Q: What surface does this nanobody cover on its target, a DUF4296 domain-containing protein from Cytophagales?

Target: MFRNHFQSRWWSLLVSGWLMAACTAPEDERPDKLVPTDQMADILTEVHLAEARVSRMALTSIDSSNIVYKRLENQIIKKYQLDTAVYRKSYIFYSSHPREMETIYQQVTKNLQNIISGKTPKKT

Starting nanobody: QVQLQESGGGLVQAGGSLRLSCVASGRNILYALMVWFRQAPGKERKFVAAILRTVTKYAESVKGRFTISRDNAKNTVHLQMNSLKPEDTAVYYCHSFGPPGGEHYWGKGTQVTVSS

Structure prediction before any mutation:
Amino acid sequence: MFRNHFQSRWWSLLVSGWLMAACTAPEDERPDKLVPTDQMADILTEVHLAEARVSRMALTSIDSSNIVYKRLENQIIKKYQLDTAVYRKSYIFYSSHPREMETIYQQVTKNLQNIISGKTPKKT
Amino acid sequence: QVQLQESGGGLVQAGGSLRLSCVASGRNILYALMVWFRQAPGKERKFVAAILRTVTKYAESVKGRFTISRDNAKNTVHLQMNSLKPEDTAVYYCHSFGPPGGEHYWGKGTQVTVSS
């Protein structure tokens, strides 16, 4: 079916632009399950704390840092009982919706400020 | 494609100042955790400072001397380094990651050398 090589492959992507622009895989398509903004803020708060935790580990390479970070991120997603795909698609959706993303990150900022003000700086 | 480019390193006397910049392209740093790391010769890479929105964090060894800031219009993060010491000699790296899925980005680094 290689007559499909630019129809099936590129029409899956390009058809998003002509007929299926409203239907599939466009970055703007609302996911079947959208993580609510308040929960997304809690998740992203923990994600940013995981980055800080990785920075405290004396890791020898960028690849080691990525491996450790991905493990921590997966643990956070699992803690919220989410599918990684649901989390990823929700993030992509909010990335193209600046007002909602700003709402999320206002809450992330509050969460991080509360954490910092409630403890002595012990991270270095 | 996301790229981070550091600049502003160089040779400076102890007690002097330098301002590092990290220009991001291909990503908006407004929602990113932006981090400075440094690696001294023969040592492991260490955390220096981080910024997310208005929230900042510093390593104890640089607190009060270094200031991290963000210029949203230029998509740039700065590290103002004052009262520099020979111990601050290192390659300084800019780091960003973007959820989801741990898209980590690193600059090539900029050398800072502090002479006594």

A: A mostly helical face, mixing hydrophobic side chains such as Leu44, Tyr91 and Tyr105 with charged ones such as Glu51, Arg56 and Glu102. Numbering is sequential along each chain, with no antibody scheme. Every structure and binding effect here is computed, not measured.

Q: The best design so far serves as the reference. How does binding shift, if at all, with P100D?

A: It shows no real predicted shift. Pro100 in CDR3 rests against the target's Tyr87, Arg88 and Tyr91, while aspartate only grazes the last two. New hydrogen bonds from the binder's His104 to the target's Ser65 and Asn66 may compensate. The reference stays.

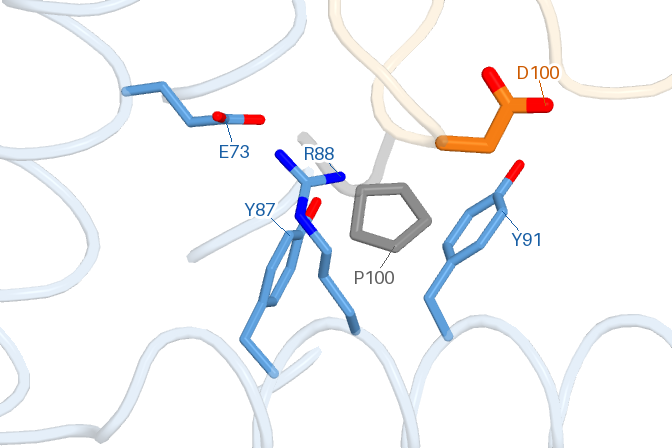
P100D near Tyr87, Arg88 and Tyr91, with the old side chain gray, the new one orange and target residues blue. Dashes in these pictures mark polar contacts in a single prediction; the text follows the consensus of the predictions, so the two can differ.

Q: Does L52R+F97N+P99L do anything to binding?

A: Yes, it greatly weakens predicted binding, leaving no reliable pose. In the reference, Leu52 in CDR2 touches the target's His48 and Leu112. In CDR3, Phe97 meets its Glu51 and Tyr69, and Pro99 its Leu44 and Tyr91. Lost nonpolar packing is plausible, but no single mutation can be blamed.

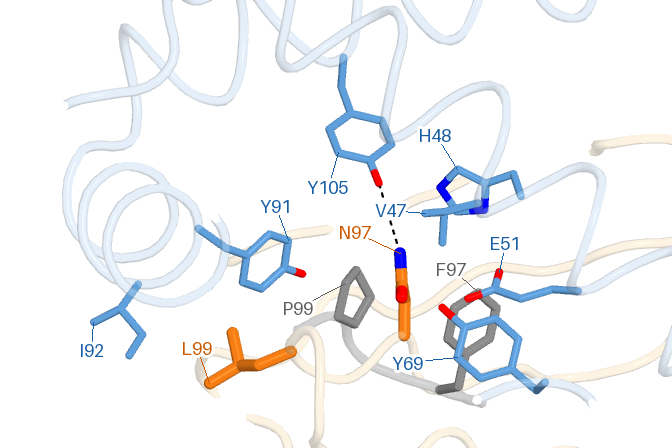
F97N and P99L near the target's Val47, His48, Glu51, Tyr69 and Tyr91.

Q: Does V55R lose or gain affinity relative to the reference?

A: It loses a great deal of predicted affinity, and its placement is uncertain. Val55 in CDR2 nestles against the target's Thr109, Leu112 and Gln113, a spot that probably cannot accommodate a long, charged side chain.

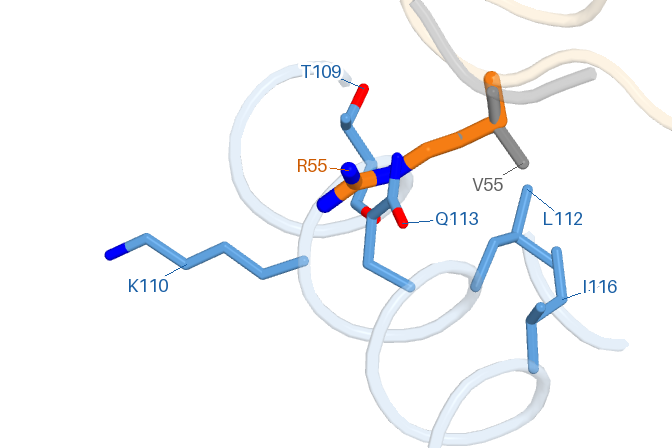
V55R, laid onto the reference pose, near the target's Thr109, Leu112 and Gln113.

Q: Does Y31D lose affinity for the target?

A: Yes, predicted affinity falls, with no dependable pose. Tyr31 in CDR1 lies against the target's Met101 and Tyr105. Aspartate gives up that ring and may bring negative charge too near the target's Glu102.

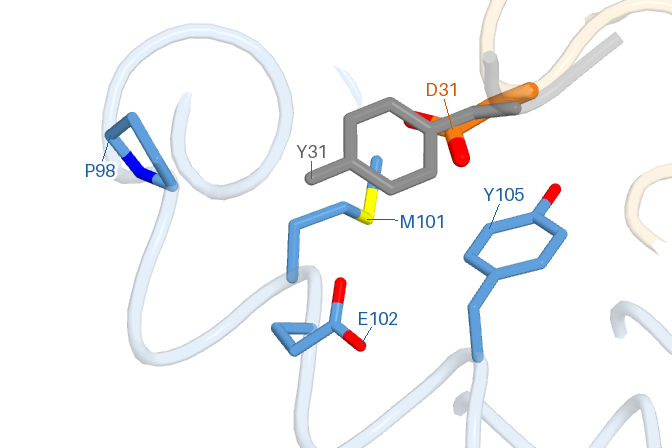
Y31D beside the target's Met101, Glu102 and Tyr105.

Q: How does binding shift with Y31F+L33R+H104R?

A: It shifts sharply upward in the prediction, making this the reference. Phe31 keeps the ring contacts, touches the target's Glu102 and forms a backbone hydrogen bond with its Tyr105. In CDR1, Leu33 simply lay against the target's Glu51, whereas Arg33 forms a salt bridge with it and touches Ala52. In CDR3, His104 only brushed the target's Asn66, whereas Arg104 also pairs with Glu51 and hydrogen-bonds to Ser65. Complementary charge probably helps, though the mutations share the credit.

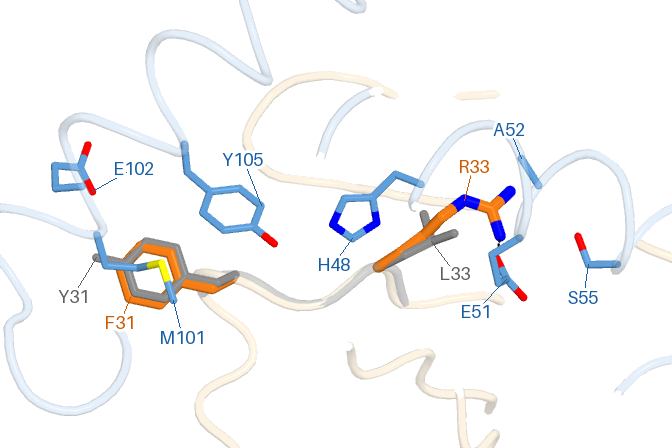
Y31F and L33R, with the old binder laid onto the new pose, near the target's Glu51, Ala52, Met101 and Tyr105.

Q: Does R104P do anything to binding?

A: Yes, it severely weakens predicted binding, and no clear pose emerges. Proline cannot reproduce arginine's bonds to the target's Glu51 and Ser65. It also constrains the backbone and lacks an amide hydrogen, so it may distort CDR3.

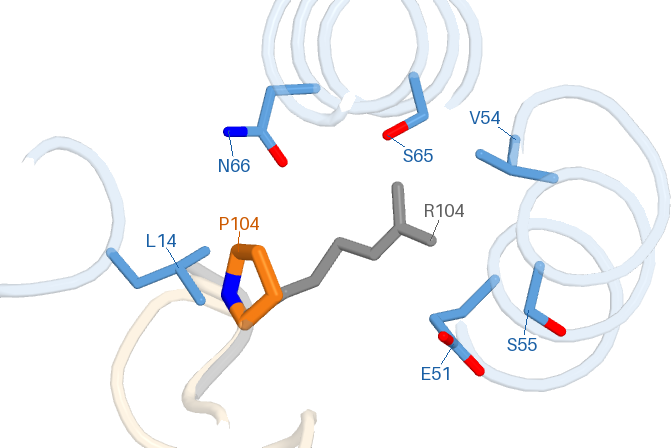
R104P, laid onto the reference pose, near the target's Glu51, Ser65 and Asn66.

Q: Does P99W lose or gain affinity?

A: It loses heavily in the prediction. Pro99 fits against the target's Leu44, Val47 and Tyr91, while tryptophan merely skims Tyr91. The binder's Gly101 also loses its backbone hydrogen bond to the target's Glu73, suggesting that the bulky ring displaces the loop.

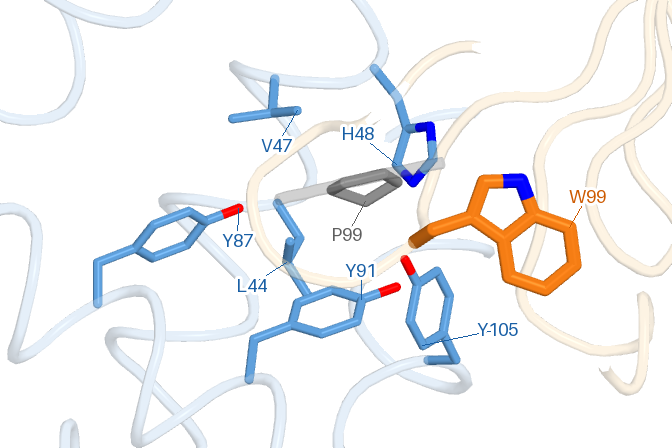
P99W near the target's Leu44, Val47 and Tyr91.

Q: Does R33I lose affinity?

A: Yes, much predicted affinity is lost, along with any trustworthy pose. Isoleucine cannot form the salt bridge with the target's Glu51. Since the starting design has a defined pose with leucine here, isoleucine's branching near the backbone may also matter.

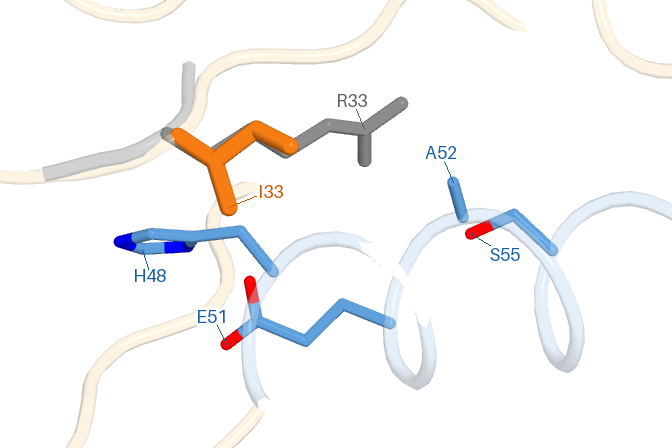
R33I near the target's Glu51, Ala52 and Ser55.

Q: How does binding shift with G98Q?

A: Predicted binding shifts upward, and this becomes the reference. Gly98 in CDR3 has no consistent contact, and glutamine only brushes the target's Tyr91, which explains little. The binder's Pro99 now reaches the target's His48, so replacing flexible glycine may settle the loop.

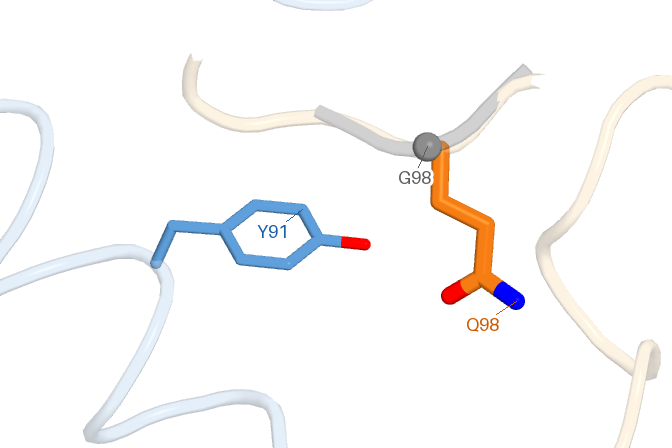
G98Q beside the target's Tyr91.

Q: Does R33E+L52S+V55P do anything to binding?

A: Yes, it weakens predicted binding greatly. Glu33 puts like charge beside the target's Glu51, replacing a salt bridge. Ser52 loses leucine's contacts with the target's His48 and Tyr105, and Pro55 retains only a faint touch on its Gln113. Repulsion and lost packing could both contribute.

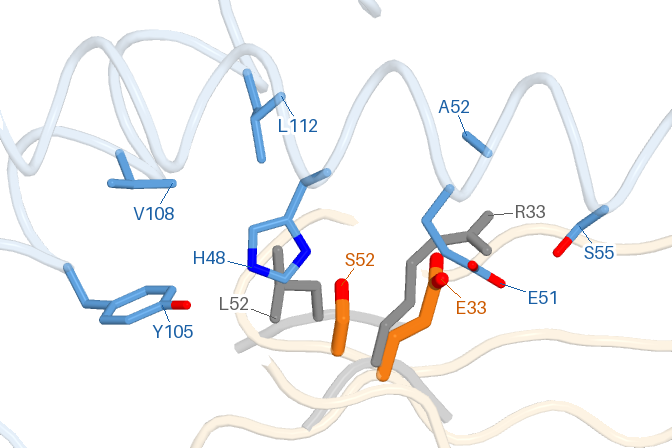
R33E and L52S near the target's His48, Glu51, Ser55 and Tyr105.

Q: Does G101K lose or gain affinity?

A: It loses substantially in the prediction, with no convincing pose. Gly101 in CDR3 hydrogen-bonds through its backbone to the target's Glu73. Lysine might seem a good partner for that acid, but this position probably needs glycine's small size or backbone freedom.

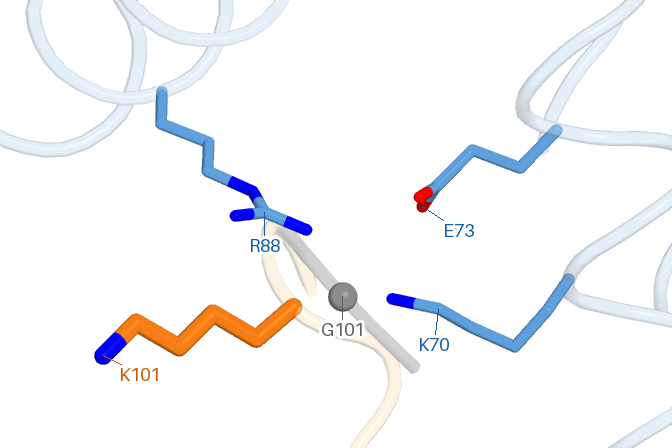
G101K, laid onto the reference pose, near the target's Lys70, Glu73 and Arg88.

Q: Does R33L+P99L+G102I lose affinity?

A: Yes, predicted affinity drops steeply, and the pose is unresolved. The design gives up Arg33's bonds to the target's Glu51 and Ser55, along with Pro99's close fit. It also adds bulk at Gly102 in CDR3, which only skims the target's Tyr69 and Glu73. These effects cannot be separated.

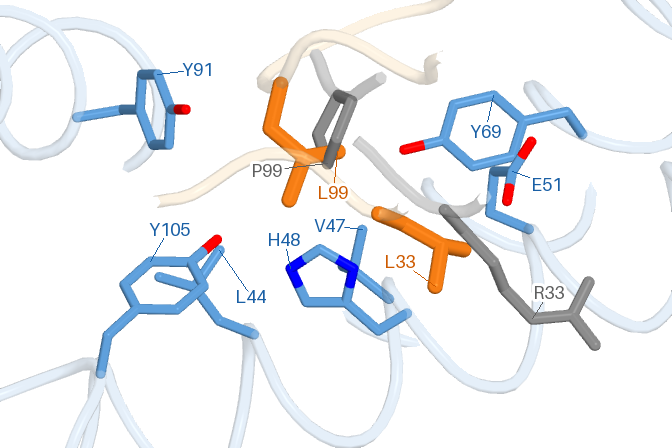
P99L and R33L near the target's Leu44, Val47, His48, Glu51 and Tyr91.

Q: How does binding shift with K57D?

A: It shifts upward in the prediction, giving a new reference. Lys57 in CDR2 hardly touches the target's Arg56, which carries the same charge. Aspartate forms a salt bridge with it, and the binder's Tyr58 adds a backbone hydrogen bond to that arginine. Opposite charges likely explain the gain.

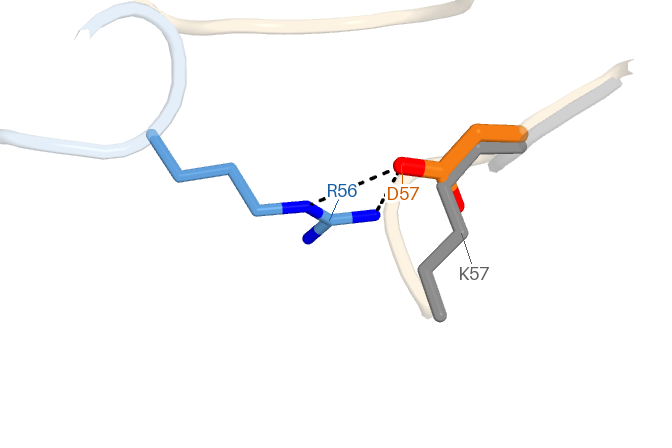
K57D beside the target's Arg56.

Q: Does G102T do anything to binding?

A: Not really, it is predicted to be neutral. Threonine rests against the target's Lys70, where glycine only brushed Tyr69 and Glu73. The added contact brings no clear benefit, so the reference keeps glycine.

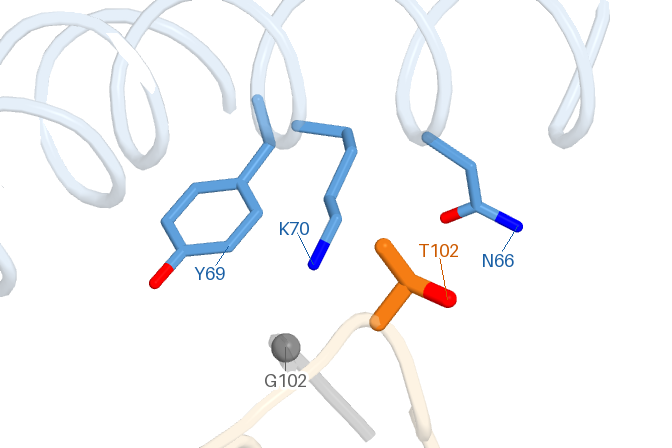
G102T near the target's Asn66, Tyr69 and Lys70.

Q: Does R104T lose or gain affinity?

A: Neither, according to the prediction, so the reference stands. Threonine drops the salt bridge with the target's Glu51 and only grazes Asn66, to which arginine hydrogen-bonds. Arginine thus appears dispensable here, suggesting that proline's earlier cost comes mainly from backbone constraints.

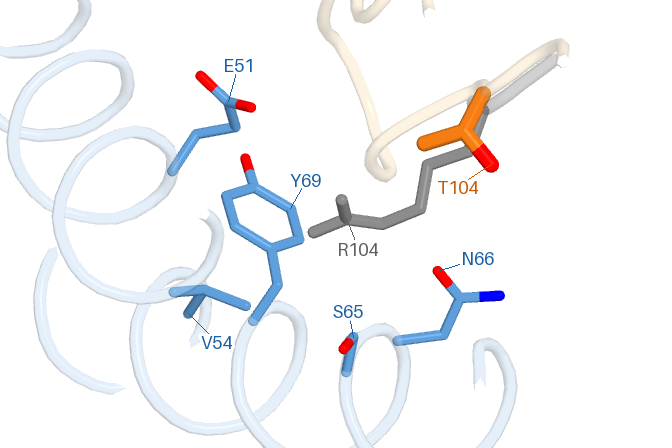
R104T near the target's Glu51, Ser65 and Asn66.

Q: Does L52I+D57R+F97P lose affinity?

A: Yes, predicted affinity is lost. Ile52 preserves contact with the target's His48 and Tyr105, but Arg57 replaces the salt bridge to its Arg56 with like charge. Pro97 keeps the target's Glu51 while losing Val47, His48 and Tyr69. The latter two mutations are likelier causes, though neither is isolated.

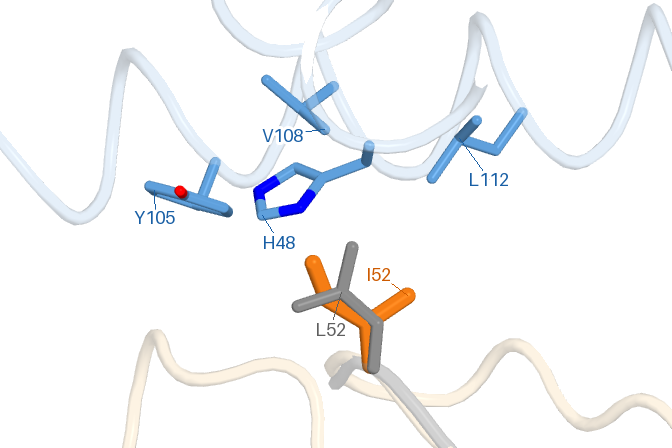
L52I near the target's His48, Tyr105, Val108 and Leu112.

Q: How does binding shift with P100Y?

A: It stays about level in the prediction, and the reference is unchanged. Tyrosine keeps proline's contacts with the target's Arg88 and Tyr91 and trades Tyr87 for Ile92. With aspartate also tolerated, this position seems permissive.

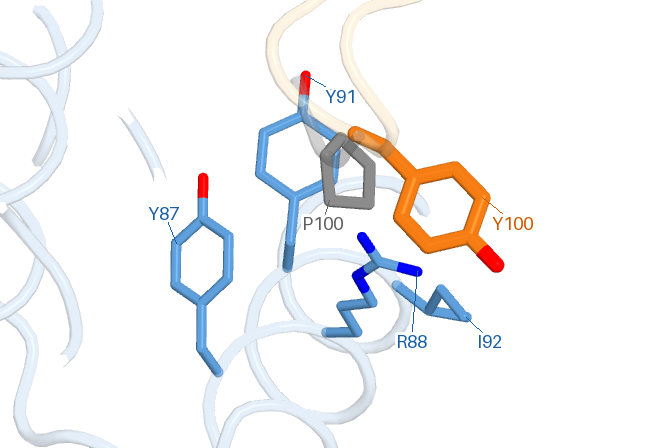
P100Y near the target's Tyr87, Arg88, Tyr91 and Ile92.

Q: Which design is best overall?

A: The one carrying Y31F+L33R+K57D+G98Q+H104R. Its predicted binding is far better than the starting design's, and its interface is modelled with confidence.

Final nanobody: QVQLQESGGGLVQAGGSLRLSCVASGRNILFARMVWFRQAPGKERKFVAAILRTVTDYAESVKGRFTISRDNAKNTVHLQMNSLKPEDTAVYYCHSFQPPGGERYWGKGTQVTVSS

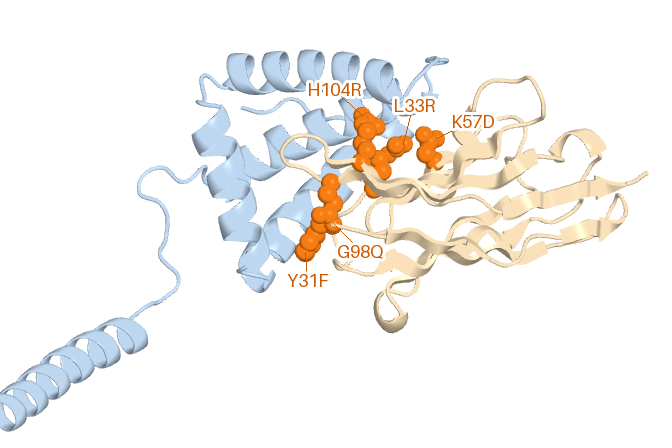
The final complex, with the target pale blue, the binder pale orange and side chains that differ from the start as orange spheres.

Q: What does this target want from a binder?

A: The predictions favor close packing: an aromatic ring at binder position 31 against the target's Met101 and Tyr105, compact hydrophobic residues at 52 and 55, and Phe97 and Pro99 around the target's Val47 and His48. In CDR3, they also favor glutamine over glycine at 98, and keeping Gly101 for backbone hydrogen bonding.

Among charged residues, they favor aspartate at 57 opposite the target's Arg56, and arginine at 33 near its Glu51, although in the final model Arg33 hydrogen-bonds to Ser55 and Arg104 supplies the salt bridge. The binder's Arg53, never varied, pairs with the target's Glu102.

Binder positions 100, 102 and 104 tolerate some change. The predictions disfavor aspartate at 31, isoleucine at 33, long or bulky side chains at 55, 99 and 101, proline at 104, and like charges facing the target's Glu51 or Arg56.